# Nanobody variants against a Saprospiraceae endonuclease domain protein

The target was an endonuclease domain-containing protein from a Saprospiraceae bacterium, and the binder was a 124-residue nanobody. All structures and binding outcomes here were predicted, and none was measured.

Target sequence: MEEEKPNMHRNASGQIFRNAIELRKNLTKAEEKIWQEILYKRPLGYKFRFQHPFFIYILDFYCHKLRLAIEIDGSIHDEPDQKIYDVERDNLLMEEGLKVIRIRNESVLLHFDDVQDLIIKVIKERELEII

Starting nanobody: QVQLVESGGGLVQPGGSLRLSCAASGFTSGIESTAWFRQAPGKEREGVSWLILVGGLKTYVDSVKDRFTISRHNANNTVYLQMNMLKPEDTAIYYCAASRSYTFSLNPRYFGYWGQGTQVTVSS

Co-folded model of the target and the binder:
Amino acid sequence: MEEEKPNMHRNASGQIFRNAIELRKNLTKAEEKIWQEILYKRPLGYKFRFQHPFFIYILDFYCHKLRLAIEIDGSIHDEPDQKIYDVERDNLLMEEGLKVIRIRNESVLLHFDDVQDLIIKVIKERELEII
Amino acid sequence: QVQLVESGGGLVQPGGSLRLSCAASGFTSGIESTAWFRQAPGKEREGVSWLILVGGLKTYVDSVKDRFTISRHNANNTVYLQMNMLKPEDTAIYYCAASRSYTFSLNPRYFGYWGQGTQVTVSS
């Protein structure tokens, strides 16, 4: 591996960056709530990026210092091939040293306090694992 | 490379109790979520309960709430499902599942590791 520090975008193509720009224009209600109420505020001092290009994927939210992605199930549309890629996507992300929080759209809206608690606890655990 | 082995199933009368165990072995570092699923004959596999290891966040499907308890012993990498007040409709093969993601969901496709299952039969 030529990169001893994980590449922040892992050679994402220009098409992936253009696709990320379009996704940023069309926020779901759950994405907006998590972003505005938790992640934009730099929880525990960590910066998260929204709709972050990574290789052939766009991560819903990503913190590079923690190698932590947060994925909102249902934030990317329901193509049949999308469902197949979840396992392959997770395997690739793990090979790059990333950990993923997977949250259903409805959980963000209906169980927000639990979602917030989970995110904070994972940040603390990742801090111990990486930093 | 993670192996999950369920045990503790069996035949029990309605109103009885069973405790299922799920022992994990192999490369278990990095497992972040575990869950129990069940499948009755002729039905689709359904989620029962999950546990996110960091912080111990748990949930249960409504039909087992207040009757089933998921728990974990960190020292032996074993997850338990305590099943109380068992009913005939709880009859199923129960599967242990695990994920390396922090999965706040009972969708089986987010779990990459599965045991072979243990039969629970609730019959008078």

Residues are numbered sequentially along each chain, and mutations always refer to the binder.

In the starting design, CDR3 lay along a target strand, with binder Tyr102 and Phe104 making backbone hydrogen bonds to it. The Tyr102 side chain packed against target Lys99, Ile101 and Val122 and hydrogen-bonded to Glu125. Phe104 nestled among target Ile103, Ser107, Asp114, Val115 and Leu118, while binder Tyr110 met target Asp73 and Arg102. In CDR1, Gly30 and Glu32 held target Lys99. In CDR2, Ile52, Val54 and Leu57 rested on the target helix bearing Leu118, Lys121 and Glu125.

Each variant was compared with the parent sequence, meaning the best design up to that point.

## 1. Tyr102Gly + Tyr110Asp

Predicted binding with Tyr102Gly + Tyr110Asp worsened sharply. Glycine kept one backbone hydrogen bond to the target strand but lost all the tyrosine's side-chain contacts. Asp110 formed a salt bridge with target Arg104, yet lay near the like-charged Asp78 and Glu106. The pose shifted, and the new contacts apparently could not replace two aromatic rings.

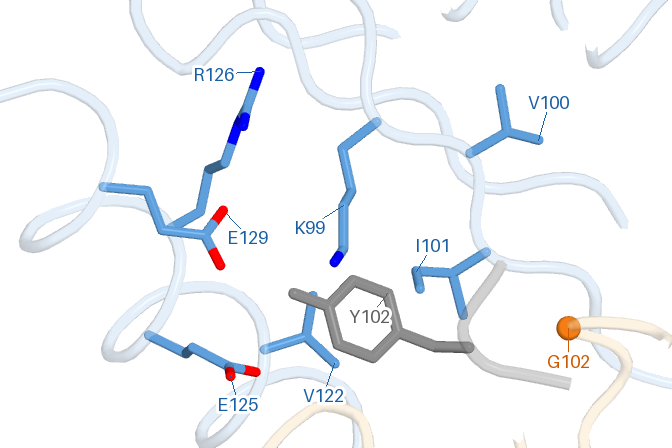
Tyr102Gly near target Lys99, Ile101, Val122 and Glu125, with the old side chain gray, the new one orange and target residues blue. Each close-up shows one of several predicted models, with close polar atoms joined by dashes; the text goes by what most predictions agree on, which may be fewer bonds.

## 2. Arg100Leu + Ser101Arg

The predicted effect of Arg100Leu + Ser101Arg was that binding got much weaker. Binder Arg100 had leaned on target Met94, and Ser101 on target Val100. No reliable pose emerged, though one possibility is that arginine was too large for the serine's place beside the strand.

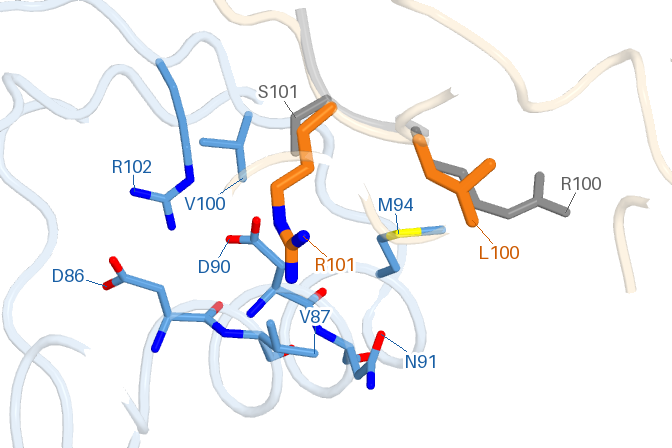
Arg100Leu + Ser101Arg laid onto the parent pose, near target Met94, Val100 and Arg102.

## 3. Gly30Ile + Thr103Tyr

Modelled binding by the Gly30Ile + Thr103Tyr variant trailed the parent sequence by far, and its placement was uncertain. Gly30 had made a backbone hydrogen bond to target Lys99, while Thr103 only grazed target Arg102. Either larger side chain may have disturbed its loop.

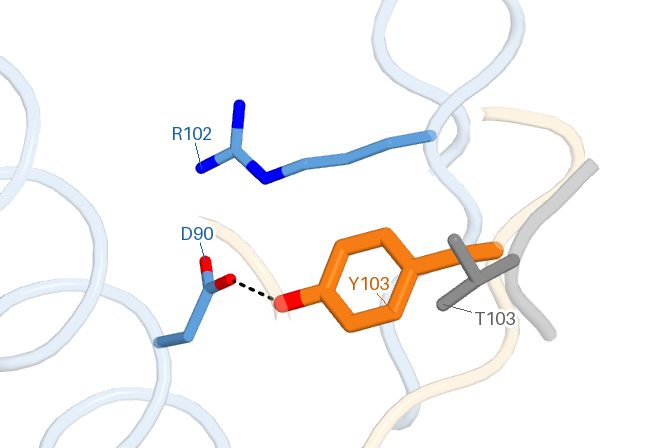
Thr103Tyr beside target Asp90 and Arg102.

## 4. Glu32Leu + Ser101Met

Glu32Leu + Ser101Met was flagged in the prediction as probably far looser than the parent sequence. Leucine could not keep the salt bridge from Glu32 to target Lys99, and methionine added bulk where serine had met target Val100. With no dependable pose, both remained possible causes.

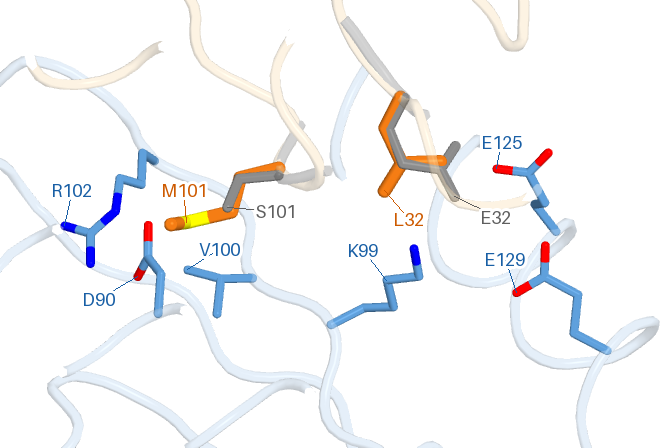
Glu32Leu + Ser101Met laid onto the parent pose, near target Lys99, Val100 and Glu125.

## 5. Phe104Met + Ser105Gly

Phe104Met + Ser105Gly was examined next, and predicted binding was essentially unaffected. Methionine reached the same target residues as phenylalanine and added a backbone hydrogen bond to target Arg104, which Gly105 now scarcely touched. This pocket seemed to accept a flexible hydrophobic chain in place of a ring. The parent sequence was retained.

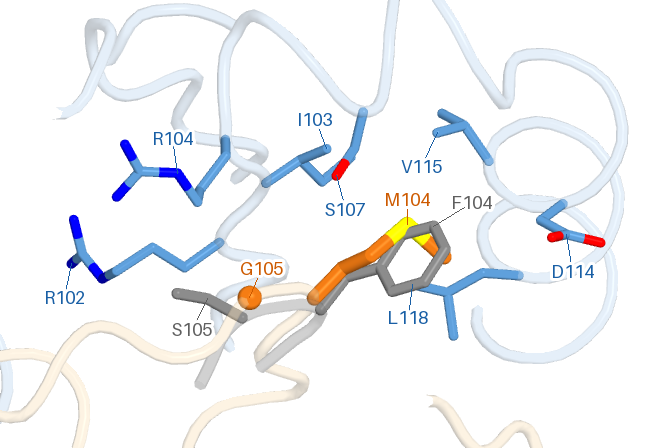
Phe104Met + Ser105Gly among target Ile103, Arg104, Val115 and Leu118.

## 6. Arg109Trp + Tyr110Trp

Predicted binding with Arg109Trp + Tyr110Trp held steady. Trp109 packed against target Lys83, which arginine had only brushed. Trp110 still covered target Asp73 and Arg102 but lacked the tyrosine's hydrogen bond to Asp73. Gains and losses may have cancelled, and neither mutation was kept.

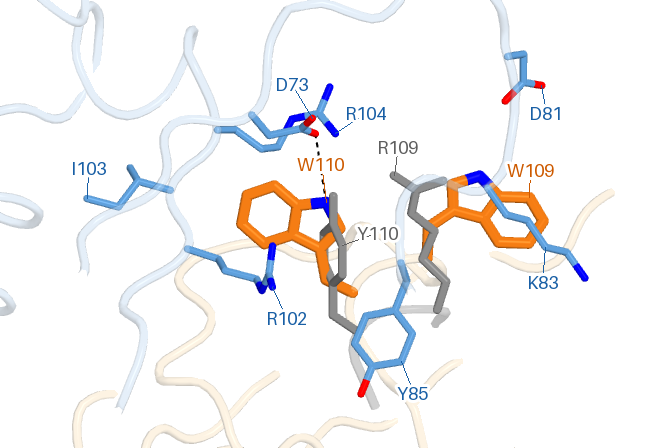
Arg109Trp + Tyr110Trp near target Asp73, Lys83 and Arg102.

## 7. Arg100Gln + Tyr102Phe

Arg100Gln + Tyr102Phe was expected to make binding much weaker. The nanobody took a different pose, with Gln100 away from target Met94 and Phe102 against target Ile101 and Leu118. Phenylalanine lacks the hydroxyl that could bond to target Glu125, which may have helped fix the original pose, although the glutamine could also have been responsible.

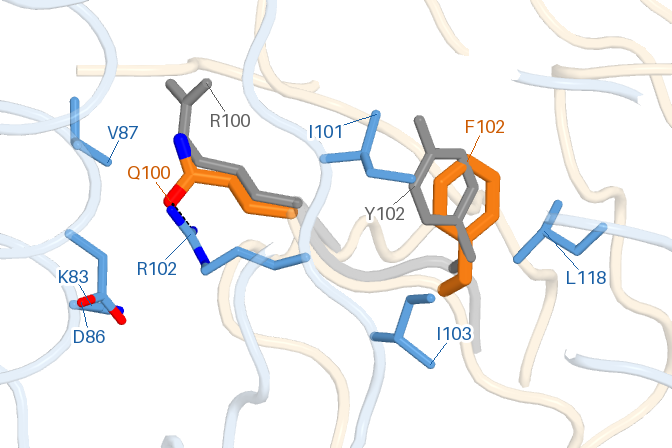
Arg100Gln + Tyr102Phe with the parent laid onto the new pose, near target Val87, Ile101 and Leu118.

## 8. Glu32Trp + Tyr110His

The Glu32Trp + Tyr110His variant fell far behind the parent sequence in predicted binding and could not be placed with confidence. Tryptophan removed the charge facing target Lys99, and histidine offered a smaller ring to target Asp73 and Arg102. Two separate anchors may have weakened together.

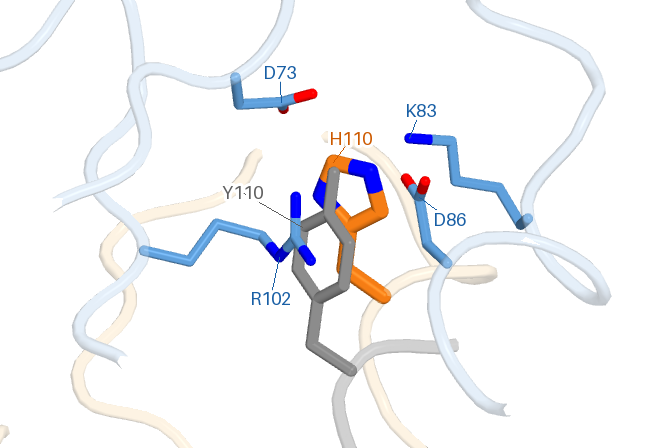
Tyr110His near target Asp73 and Arg102.

## 9. Leu57Ile + Arg109Ser + Tyr110Trp

Leu57Ile + Arg109Ser + Tyr110Trp was flagged as probably indistinguishable from the parent sequence in modelled binding. Ile57 largely withdrew from target Leu118, and Ser109 made a backbone hydrogen bond to target Tyr85. Trp110 again lost the hydrogen bond to target Asp73 but spread across Arg102, Ile103 and Arg104 as well. Position 109 appeared permissive, and the parent sequence stayed in place.

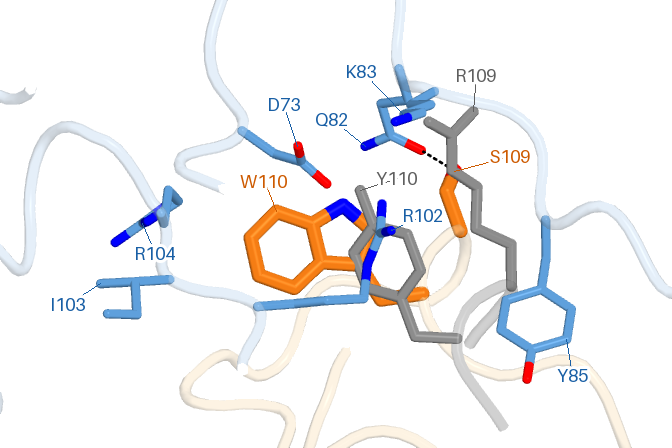
Arg109Ser + Tyr110Trp near target Asp73, Tyr85, Arg102 and Arg104.

## 10. Arg100Tyr + Asn107Glu

Here Arg100Tyr + Asn107Glu was examined, and predicted binding was enhanced. Tyr100 packed on target Met94 as arginine had, and an aromatic face may suit methionine better. Glu107 lightly touched target Arg104, where asparagine had made no steady contact. Its negative charge plausibly helped, especially as binder Arg109 now lay near that arginine too. The two contributions could not be separated, and both mutations entered the parent sequence.

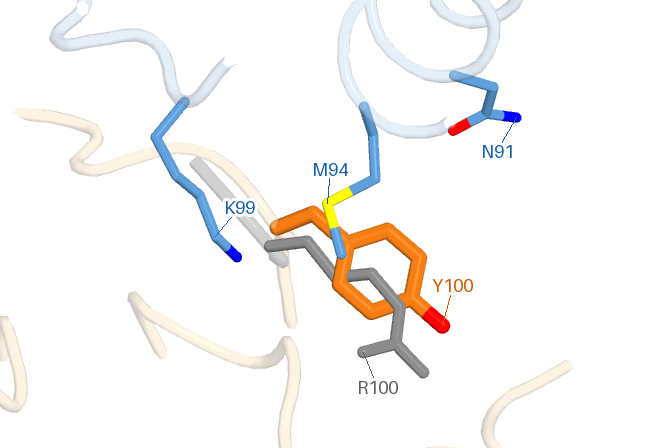
Arg100Tyr beside target Asn91, Met94 and Lys99.

## 11. Glu32Ser + Thr103Val + Glu107Arg

Modelled binding with Glu32Ser + Thr103Val + Glu107Arg worsened greatly. Ser32 offered target Lys99 a hydrogen bond in place of a salt bridge, and binder Tyr102 lost its bond to target Glu125. Val103, like threonine, only skimmed target Arg102. Binder Arg107 paired with target Asp73 and Asp78 but pressed against the positive Arg104. The new salt bridges apparently did not make up for these costs.

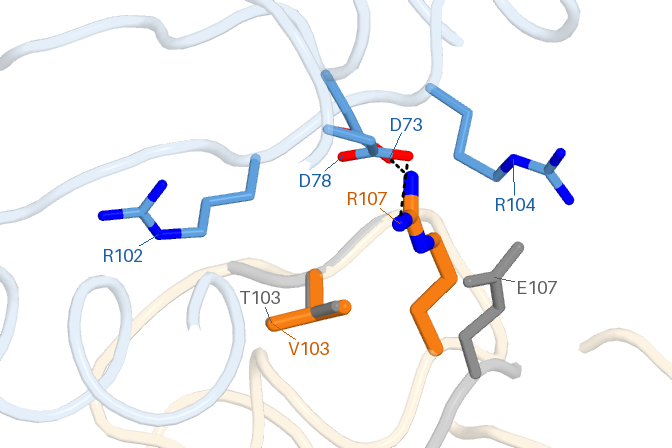
Thr103Val + Glu107Arg near target Asp73, Asp78, Arg102 and Arg104.

## 12. Glu32Ser + Ile52Phe + Val54Ile

The predicted effect of Glu32Ser + Ile52Phe + Val54Ile was that binding got far weaker. The pose shifted, leaving Ser32 and Phe52 without steady contacts, while Ile54 moved from target Lys121 and Glu125 to Ile101 and Val122. Binder Tyr100 also left target Met94. A bulkier CDR2, the missing salt bridge, or both may have displaced the nanobody.

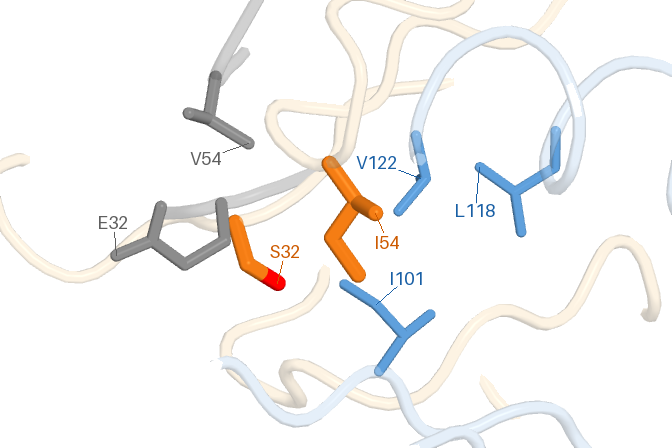
Glu32Ser + Val54Ile with the parent laid onto the new pose, near target Ile101, Leu118 and Val122.

## 13. Ile52Val + Ser101Arg + Tyr102Pro

Computed binding by the Ile52Val + Ser101Arg + Tyr102Pro variant lagged far behind the parent sequence. In a different pose, Val52 lost target Leu118, binder Arg101 paired with target Asp78 and Asp86, and Pro102 just reached target Tyr85. Proline has no backbone NH to donate, so it probably disrupted the strand pairing besides removing the ring.

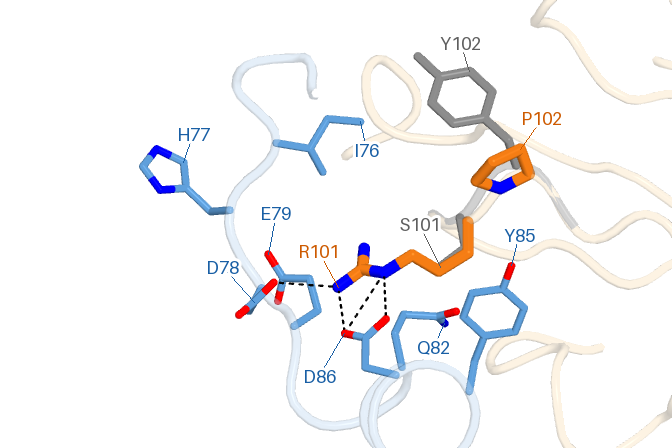
Ser101Arg + Tyr102Pro with the parent laid onto the new pose, near target Asp78, Tyr85 and Asp86.

## 14. Tyr100His + Tyr102Gly

Tyr100His + Tyr102Gly was flagged in the prediction as probably much looser than the parent sequence, with no trustworthy pose. Histidine put a smaller, more polar ring where tyrosine had met target Met94. Glycine again removed the side chain spanning target Lys99, Ile101 and Val122, plausibly the greater loss.

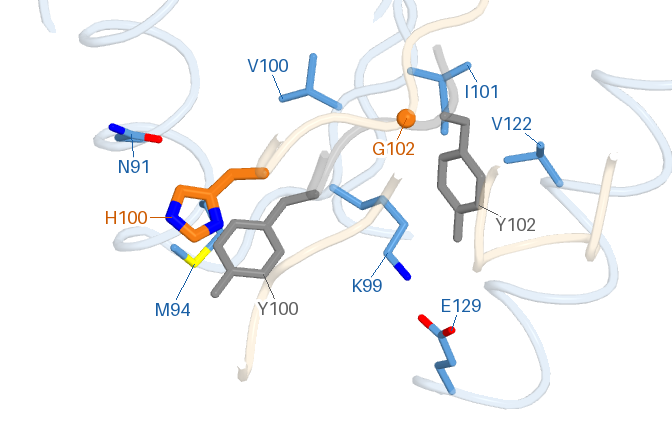
Tyr100His + Tyr102Gly near target Met94, Lys99, Ile101 and Val122.

## 15. Glu32Tyr + Phe104Tyr + Tyr110Phe

Glu32Tyr + Phe104Tyr + Tyr110Phe was examined, and predicted binding was greatly diminished. No convincing complex formed. The mutations removed the charge facing target Lys99, added a hydroxyl at the largely hydrophobic Phe104 pocket, and removed one from Tyr110, which in this parent hydrogen-bonded to target Asp73 and Arg104. Any of these could have contributed.

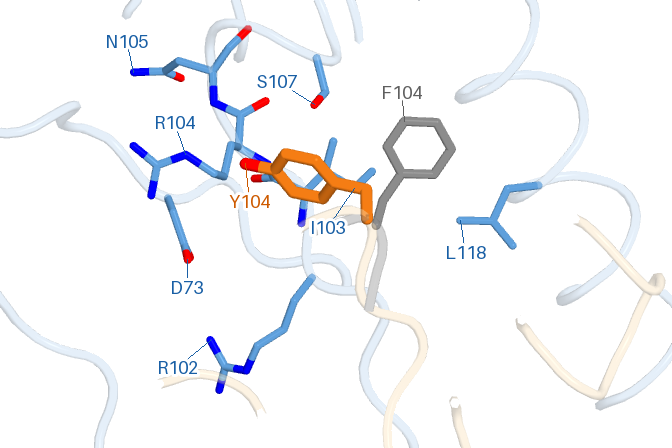
Phe104Tyr laid onto the parent pose, near target Ile103, Ser107 and Leu118.

## 16. Ser101Ala + Tyr110Lys + Tyr113Thr

Predicted binding with Ser101Ala + Tyr110Lys + Tyr113Thr dropped steeply, and the pose was unresolved. Ser101 had rested on target Val100, and Tyr113 had barely reached target Asn91. Lysine replaced a ring lying against target Arg102 and Arg104 with a positive charge, making repulsion a reasonable suspect.

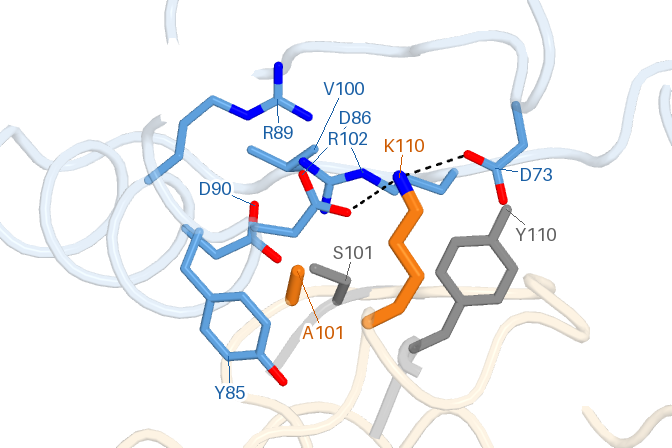
Ser101Ala + Tyr110Lys near target Asp73, Val100 and Arg102.

## 17. Val54Pro + Tyr102Pro + Phe104Tyr

Val54Pro + Tyr102Pro + Phe104Tyr was expected to weaken binding severely, and it gave no credible pose. Val54 had packed against target Lys121 and Glu125. The other two mutations altered both CDR3 residues that hydrogen-bonded to the target strand's backbone, probably undermining the core of the interface.

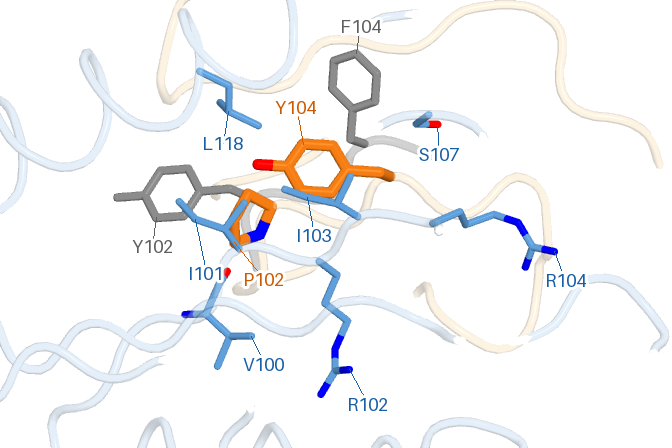
Tyr102Pro + Phe104Tyr laid onto the parent pose, near target Ile101, Arg102, Ile103 and Leu118.

## 18. Leu53Tyr + Thr103Val + Ser105Gly

Predicted binding by the Leu53Tyr + Thr103Val + Ser105Gly variant surpassed that of the parent sequence. Position 53 made no steady target contact before or after, Val103 still only grazed target Arg102, and Gly105 gave up the serine's contact with target Arg104. These contacts did not explain the gain, which may have come from loop shape. All three mutations were kept.

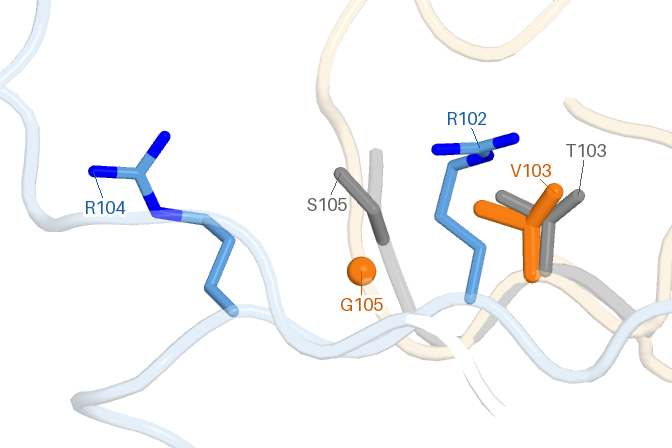
Thr103Val + Ser105Gly beside target Arg102 and Arg104.

## What this target wants from a binder

The best design was variant 18, carrying Leu53Tyr + Arg100Tyr + Thr103Val + Ser105Gly + Asn107Glu. It was predicted to bind far better than the starting design, with a confidently modelled interface in which Glu107 formed a salt bridge with target Arg104.

Final nanobody: QVQLVESGGGLVQPGGSLRLSCAASGFTSGIESTAWFRQAPGKEREGVSWLIYVGGLKTYVDSVKDRFTISRHNANNTVYLQMNMLKPEDTAIYYCAASYSYVFGLEPRYFGYWGQGTQVTVSS

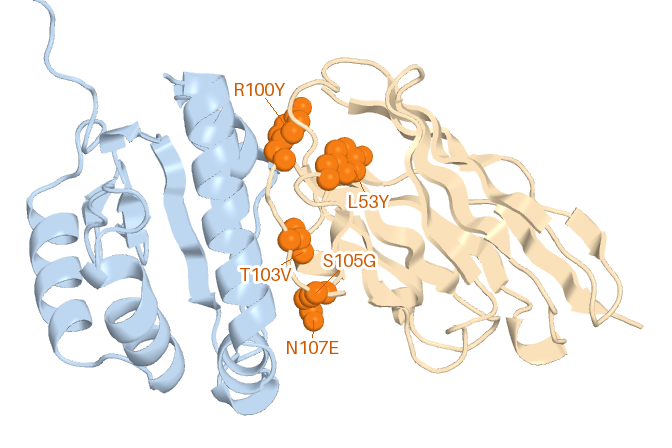
The whole final complex, with the target pale blue, the binder pale orange and side chains differing from the start as orange spheres.

Every variant combined mutations, so preferences at single positions are inferences. The predictions favor a CDR3 that pairs with the target strand at Val100 and Arg102. On the binder, they favor tyrosine at 102, reaching target Ile101, Val122 and Glu125, and phenylalanine or methionine at 104, against target Ile103, Val115 and Leu118. Position 110 suits tyrosine or tryptophan over target Asp73 and Arg102.

Around this core, the predictions favor binder Gly30 and Glu32 facing target Lys99, a small serine at 101, and aliphatic CDR2 residues at 52, 54 and 57 along the helix. Tyrosine at 100 on target Met94 and glutamate at 107 near target Arg104 were favored as a pair, and Tyr53, Val103 and Gly105 as a trio.

They argue against removing the charge at binder position 32, adding bulk at 101, replacing Tyr102, placing tyrosine at 104, or putting a charged side chain at 110. New salt bridges did not rescue predicted binding in variants that had lost the original anchors.